Nanobody variants against a Tex-like protein

The target is a Tex-like protein N-terminal domain-containing protein from Strongyloidea: MTDERWFLDYTLEDVLNEEVSISPRVASKLVKLFADGNEVAYIARYRGDAHEGMSCDQIRQSFKIFNETK

The starting nanobody, numbered sequentially along its chain, is: QVQLVESGGGLVQAGDSLRLSCAASGRSSYIIVTAWFRQAPGKEREFVAAILKPRARTYYADSVRGRFTISKDNAKNTVNLRMNSLKSEDTAIYYCAAMKLTHRGDLRDPSSYAYWGQGTQVTVSS

Predicted complex (target, then binder):
């Protein structure tokens, strides 16, 4: 029998949601951009459609976390 | 990558308090789940407590609830276990453990944890 209060299902999108305060949907878009090799500065300047108003610092923090999962 | 070092163990009398610390190094800034386990002679390793970042959500085994407090010191990058009202049944080697940055599994299951310290002995005499 599984006691679900003890079960953790923690994804990269969840980490970004909690650590960077961005929605899982925005997090998913950022993960794709990072996986494609886009740099933080490019995303900050040209991909507002994806990050929906994140600061450069938030994008940089997200990139650092993404690299930690590798 | 992530190294965990426990400290603070020792010999105390029943009713005493003790504070354990778990120091993380390496890529420790991205540890989301840290837990304490303990193992008494002849027994399996058992869950004691866990803390989740960022809201410091805490989880305790029923046997320690109300007596032990797990907390995080972000400045020192340590996770602490304050143990009050110690009993002889608390005698064990206490291990600090951490999950990978992302994980799926039961918090109480030792197999859910990727990183382990070497352990610190706590002995409670009656």
């Amino acid at each position: 029998m599984t006691d679900e209060r003890w079960f953790l299902d923690y994804t990269l999108e969840d980490v970004l949601n909690e650590e960077v305060s961005i929605s899982p949907r925005v997090a998913s878009k950022l993960v794709k951009l990072f996986a494609d090799g886009n740099e933080v500065a490019y995303i900050a300047r040209y991909r507002g459609d994806a990050h929906e108003g994140m600061s450069c610092d938030q994008i940089r923090q997200s990139f650092k976390i993404f690299n930690e999962t590798k | 990558q992530v190294q965990l070092v426990e400290s603070g163990g020792g010999l105390v009398q029943a009713g005493d308090s003790l504070r354990l610390s778990c120091a993380a190094s390496g890529r420790s800034s991205y540890i989301i789940v840290t837990a304490w386990f303990r193992q008494a002679p002849g027994k399996e390793r058992e869950f004691v407590a866990a803390i989740l970042k960022p809201r410091a959500r805490t989880y305790y085994a029923d046997s320690v609830r109300g007596r032990f407090t797990i907390s995080k010191d972000n400045a020192k990058n340590t996770v602490n276990l304050r143990m009050n009202s110690l009993k002889s049944e608390d005698t064990a080697i206490y291990y600090c453990a951490a999950m990978k940055l992302t994980h799926r599994g039961d918090l109480r299951d030792p197999s859910s944890y990727a990183y382990w310290g070497q352990g610190t002995q706590v002995t409670v005499s009656s």

All structures and binding effects here, however believable, are computed rather than measured.

What do the CDR3 replacements L101V, H103V and R104M do to the starting design, the first incumbent?

Prediction: Computed binding stays about level, and the incumbent remains. V101 still touches target V15 and T69, while V103 keeps the backbone hydrogen bond to target Y10. M104 lies against target F7 and D9 but cannot form arginine's salt bridge with D9. That bridge may be dispensable, or a new contact between V103 and target L8 may offset its loss.

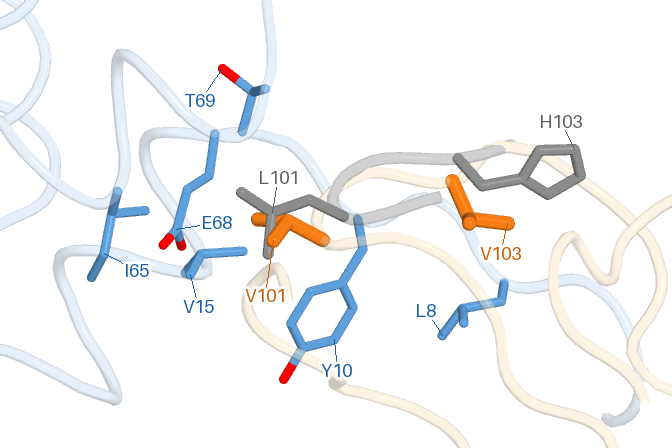
L101V and H103V near target L8, Y10, V15 and T69, with old side chains gray, new ones orange and target residues blue. In every panel, a dashed line is a polar contact in that particular model; a bond that most other predictions lack is treated as absent in the text.

How does the binder fare with R27S in CDR1 and K53R and P54I in CDR2?

Prediction: It ranks better and becomes the incumbent. S27 gives up a salt bridge to target E68, while R53 preserves the one to target E19. Proline 54 touched only target E18, whereas isoleucine also reaches Y10 and V15. Binder Y30 gains a hydrogen bond to target E19. Wider hydrophobic coverage is a plausible benefit, though no replacement is tested alone.

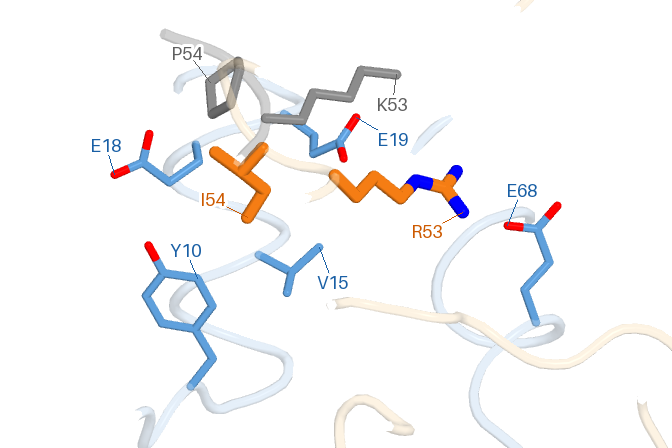
P54I and K53R with target Y10, V15, E18 and E19.

What follows from Y30S in CDR1 with M99I and G105S in CDR3?

Prediction: The variant scores below the incumbent and is dropped. Binder Y30 lay across target V15, I65, E68 and T69, M99 grazed target L8, and G105 made a backbone hydrogen bond to L8. Serine removes a broad aromatic surface at 30 and may restrict the backbone at 105, but the variant has no reliable modelled position in which to check either idea.

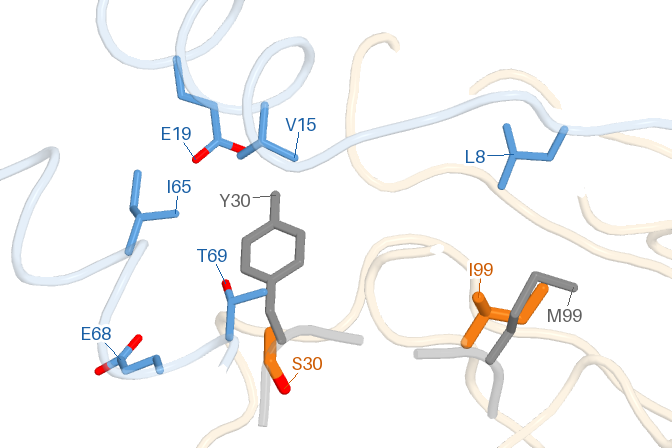
Y30S and M99I with target L8, V15, I65 and E68.

What happens when S27R restores the original CDR1 arginine?

Prediction: Computed binding goes up, and R27 is carried forward. Neither serine nor arginine holds a steady target contact here. Elsewhere, binder R55 settles against target E18, and binder R65 is no longer near the like-charged target R5. Extra positive charge may suit this acidic surface, but local contacts do not explain the gain.

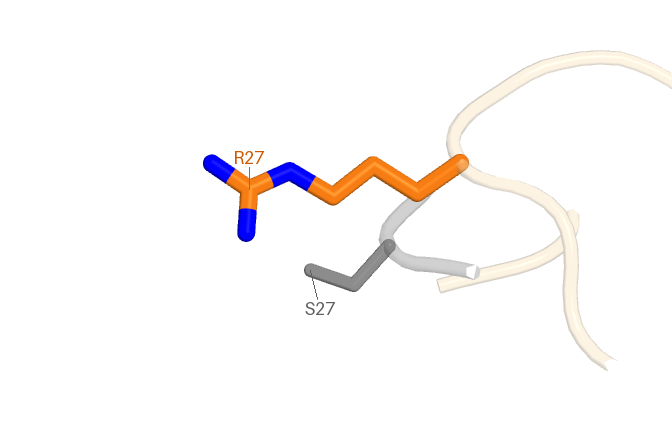
S27R, with no target residue close enough to be drawn.

How do Y30M in CDR1, R55P in CDR2 and L101G in CDR3 compare with the incumbent?

Prediction: Together they rank far worse and are discarded. M30 touches target V15 and I65 but loses tyrosine's hydrogen bonds to E19 and E68. P55 forfeits the salt bridge with target E18. L101 nestled among target Y10, T11, L12, V15 and T69, a patch that glycine only skims. Any of these losses could contribute.

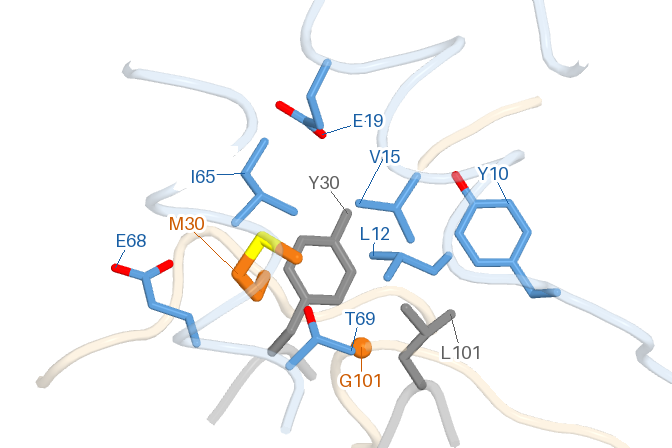
Y30M and L101G with target L12, V15, E19, I65 and T69.

What does the single CDR3 replacement L107A do?

Prediction: Computed binding goes down sharply, so the incumbent stays. The leucine rested against target W6 and L8, and its backbone hydrogen-bonded to W6. Alanine offers much less hydrophobic surface, and the complex can no longer be modelled with confidence. In this version of the loop, leucine appears to help hold CDR3 in place.

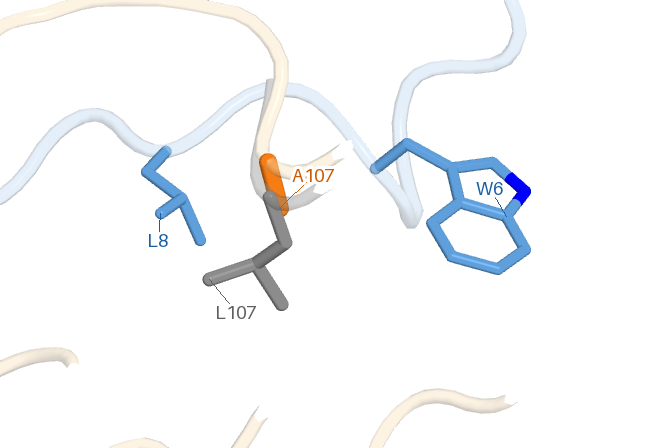
L107A with target W6 and L8.

Where does a variant with Y30K, R55Q and R108Y, one in each CDR, rank?

Prediction: It falls far below the incumbent and is set aside. No dependable binding arrangement emerges, so only the old contacts are known. Lysine puts a charge where binder Y30 met hydrophobic target V15 and I65, glutamine cannot reproduce R55's salt bridge to target E18, and tyrosine displaces an arginine that lay against target W6. Their separate costs are unknown.

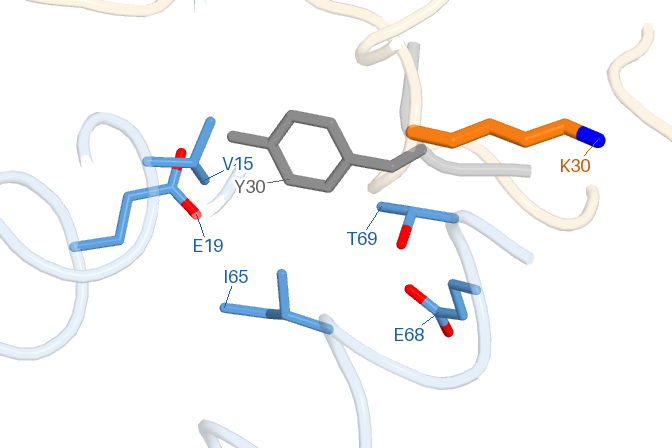
Y30K with target V15, E19, I65, E68 and T69.

What is the effect of Y30S by itself?

Prediction: The variant ranks worse, and Y30 stays. Serine merely brushes target E68, abandoning the ring's contacts with V15, I65 and T69 and its hydrogen bond to E19. Binder S29 gains a hydrogen bond and binder R53 a salt bridge, both with target E68, but these apparently do not make up the difference.

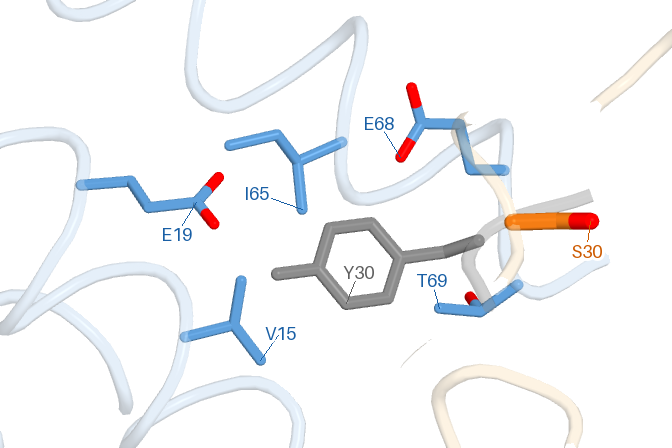
Y30S with target V15, E19, I65, E68 and T69.

How does CDR3 respond to L101F, T102N and G105E?

Prediction: Computed binding goes down steeply, and none is kept. The variant's placement on the target is uncertain. Phenylalanine may be too bulky for L101's site beside target L12 and V15, and glutamate may disturb G105's backbone bond to target L8. Binder T102 had only a faint contact with target T69, so asparagine's role is unclear.

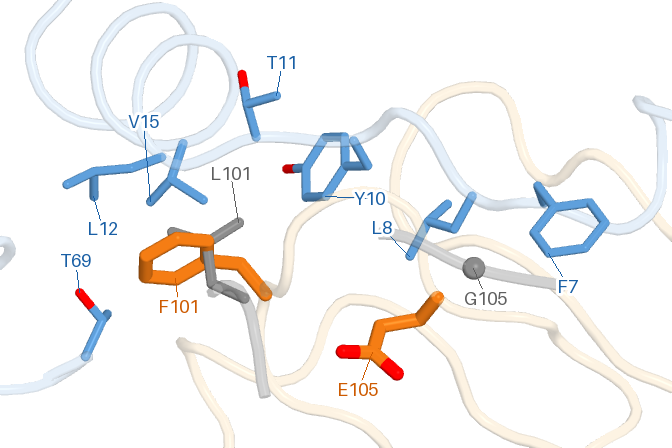
L101F and G105E with target L8, Y10, L12, V15 and T69.

What comes of T102F alone in CDR3?

Prediction: It scores far below the incumbent and is rejected. Where threonine hardly reached target T69, phenylalanine contacts T11, L12 and T69. However, binder Y30 loses its hold on target V15 and E19, including the hydrogen bond. The ring seems to gain its own contacts by disturbing a neighbouring loop.

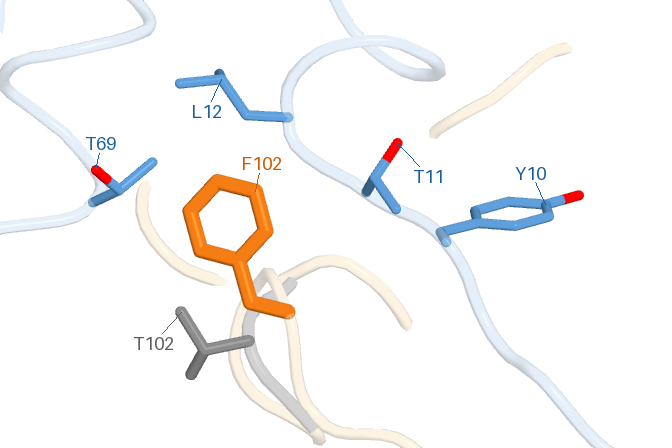
T102F with target Y10, T11, L12 and T69.

What happens when S28T accompanies Y30S in CDR1?

Prediction: Computed binding goes up, making this the incumbent. S30 retains only a contact with target T69, but position 28 moves from simply touching target E68 to a hydrogen bond involving the backbone. Binder R27 now hydrogen-bonds to the backbone of target N67 and E68. Since Y30S alone ranks worse against the same incumbent, S28T makes the difference here, perhaps by reseating the loop. Whether it would help alongside Y30 is untested.

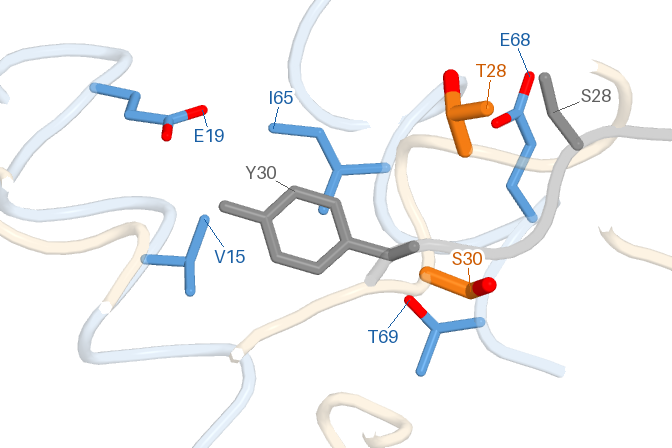
Y30S and S28T with target I65, E68 and T69.

How do L52Y in CDR2 and D106N in CDR3 fare?

Prediction: The pair ranks far worse and is not retained. Y52 keeps leucine's contact with target Y10 and extends to L8, while N106 has a more tenuous contact with target W6 than aspartate did. Binder G105 loses its backbone bond to target L8, and binder L107 also parts from L8. The larger ring may crowd CDR3, although D106N could be responsible too.

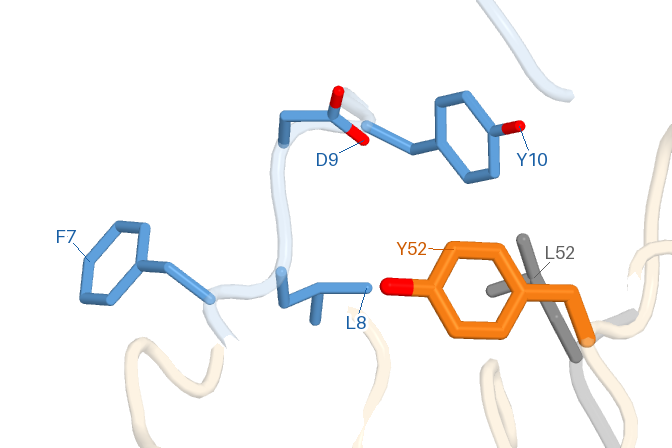
L52Y with target F7, L8, D9 and Y10.

What results from T28G in CDR1, Y59F in CDR2 and L101F in CDR3?

Prediction: Computed binding goes down a long way, leaving the incumbent in place. G28 loses the hydrogen bond to target E68, and binder R27 lets go of target N67 and E68. F59 still rests on target W6. F101 touches target V15 and T69 but misses T11 and L12, which leucine reached. A loosened CDR1 and a poorer fit at 101 are both plausible causes.

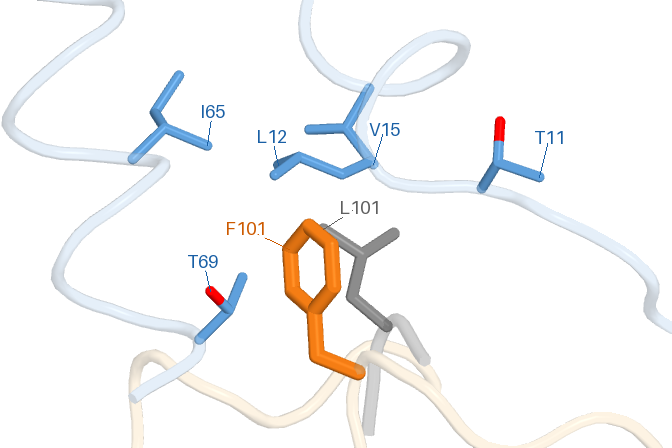
L101F with target T11, L12, V15 and T69.

How does R53S in CDR2 work out with G105A and D106E in CDR3?

Prediction: This variant scores far below the incumbent and is dropped. It cannot be placed reliably on the target. Serine lacks the reach and charge that let R53 touch target V15 and pair with E19. The other replacements enlarge residues beside target L8 and W6, where CDR3 may have little room to adjust.

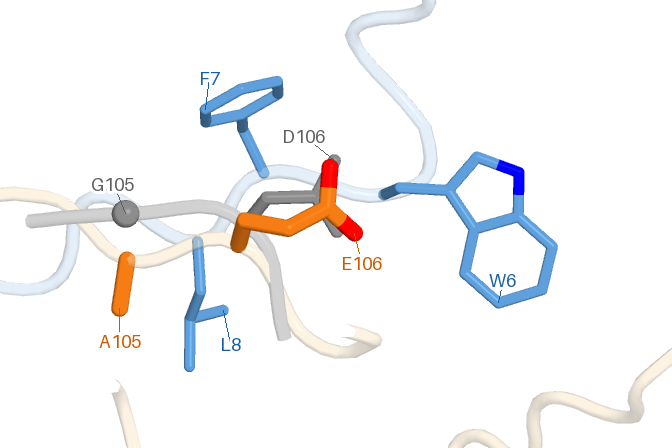
G105A and D106E with target W6, F7 and L8.

What if R53S and D106E instead come with L52A in CDR2?

Prediction: The variant ranks far worse and is discarded. S53 has no lasting target contact, so the salt bridge to E19 is gone. A52 touches target L8 rather than Y10, and E106 adds target F7 to its W6 contact. Binder R27 and T28 also lose hydrogen bonds to target E68, suggesting a wider shift that cannot be assigned to one replacement.

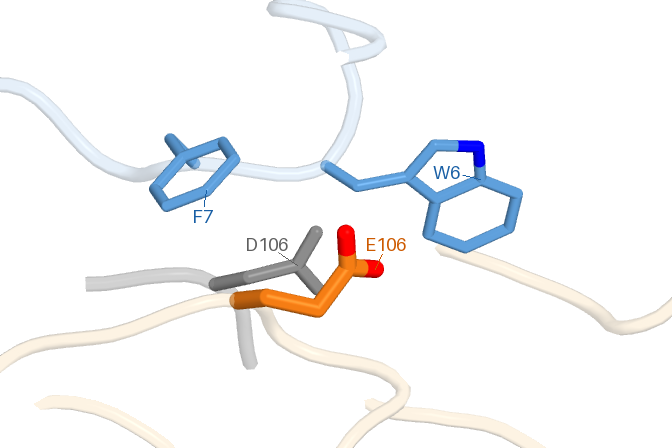
D106E with target W6 and F7.

What do T102G, L107A and P110I do together in CDR3?

Prediction: The variant scores above the incumbent and takes its place. G102 exchanges a marginal contact with target T69 for a backbone hydrogen bond to target Y10. A107 loses leucine's packing against target W6 and L8 but keeps the backbone bond to W6. Neither residue at 110 steadily touches the target. L107A alone was very costly in an earlier incumbent, so its effect depends on context. Adding glycine and removing proline may let the loop settle differently.

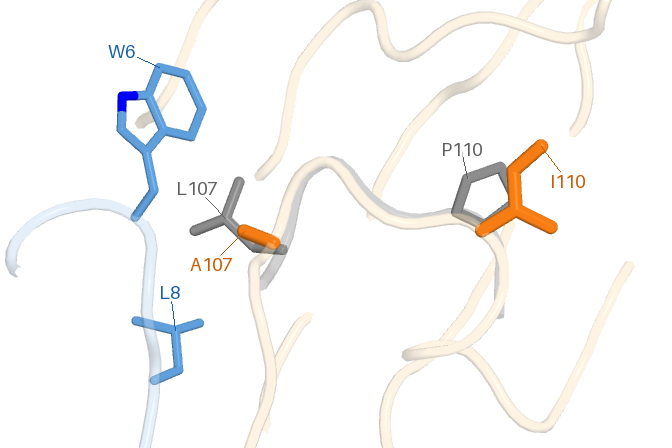
L107A and P110I with target W6 and L8.

What is the effect of L52K and R55I in CDR2 with R104G in CDR3?

Prediction: Computed binding goes down markedly, and the incumbent stands. No trustworthy arrangement is found. Lysine brings charge to L52's hydrophobic contact with target Y10, isoleucine cannot replace R55's salt bridge to target E18, and glycine removes the side chain that lay along target F7 and D9. Each could matter.

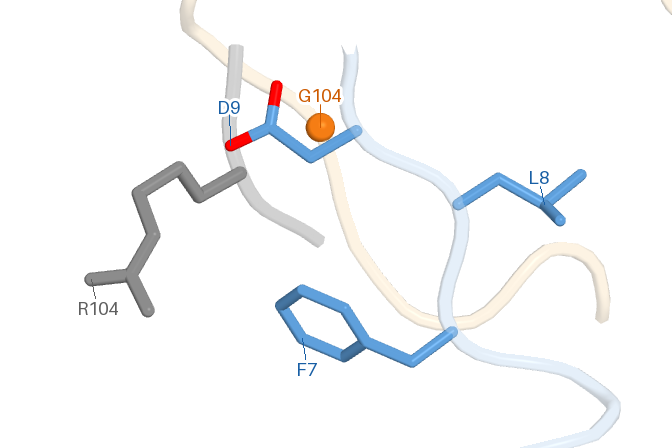
R104G with target F7, L8 and D9.

The best design overall carries S28T, Y30S, K53R, P54I, T102G, L107A and P110I. It ranks far better than the start and has a confidently modelled interface: QVQLVESGGGLVQAGDSLRLSCAASGRTSSIIVTAWFRQAPGKEREFVAAILRIRARTYYADSVRGRFTISKDNAKNTVNLRMNSLKSEDTAIYYCAAMKLGHRGDARDISSYAYWGQGTQVTVSS

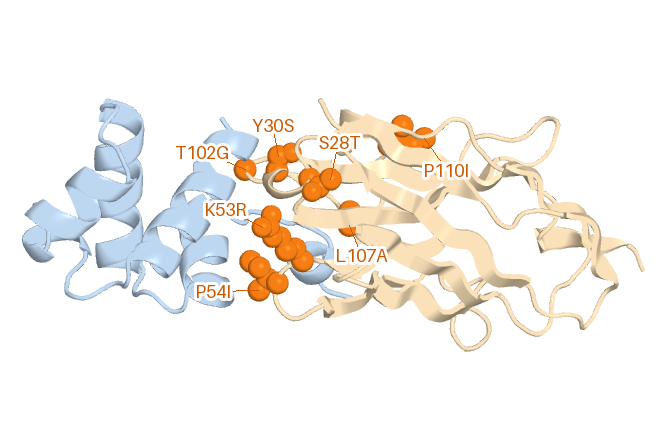
The whole final complex, with the target pale blue, the binder pale orange and side chains that differ from the start as orange spheres.

The predictions favor a binder whose CDR3 backbone follows the target from W6 to Y10, hydrogen-bonding through binder positions 102, 105 and 107. Glycine suits 102 and 105. Binder F47, Y59, D106 and R108 surround target W6, while aliphatic side chains cover the neighbouring surface: I32, L52 and I54 at target Y10, and L101 at target L12 and V15. Valine at 101 also appears tolerated.

The target's acidic helices favor arginine at binder 53 and 55, paired with target E19 and E18. Near target E68, the preferred CDR1 supplies hydrogen bonds through R27, T28 and S29.

The predictions argue against phenylalanine at binder 102 and, less directly because those replacements came in groups, against rings at 52 or 101, larger residues at 105 and loss of charge at 53 or 55. They also discourage trimming Y30 or L107 in isolation, since the smaller residues score well only alongside other changes in their loops.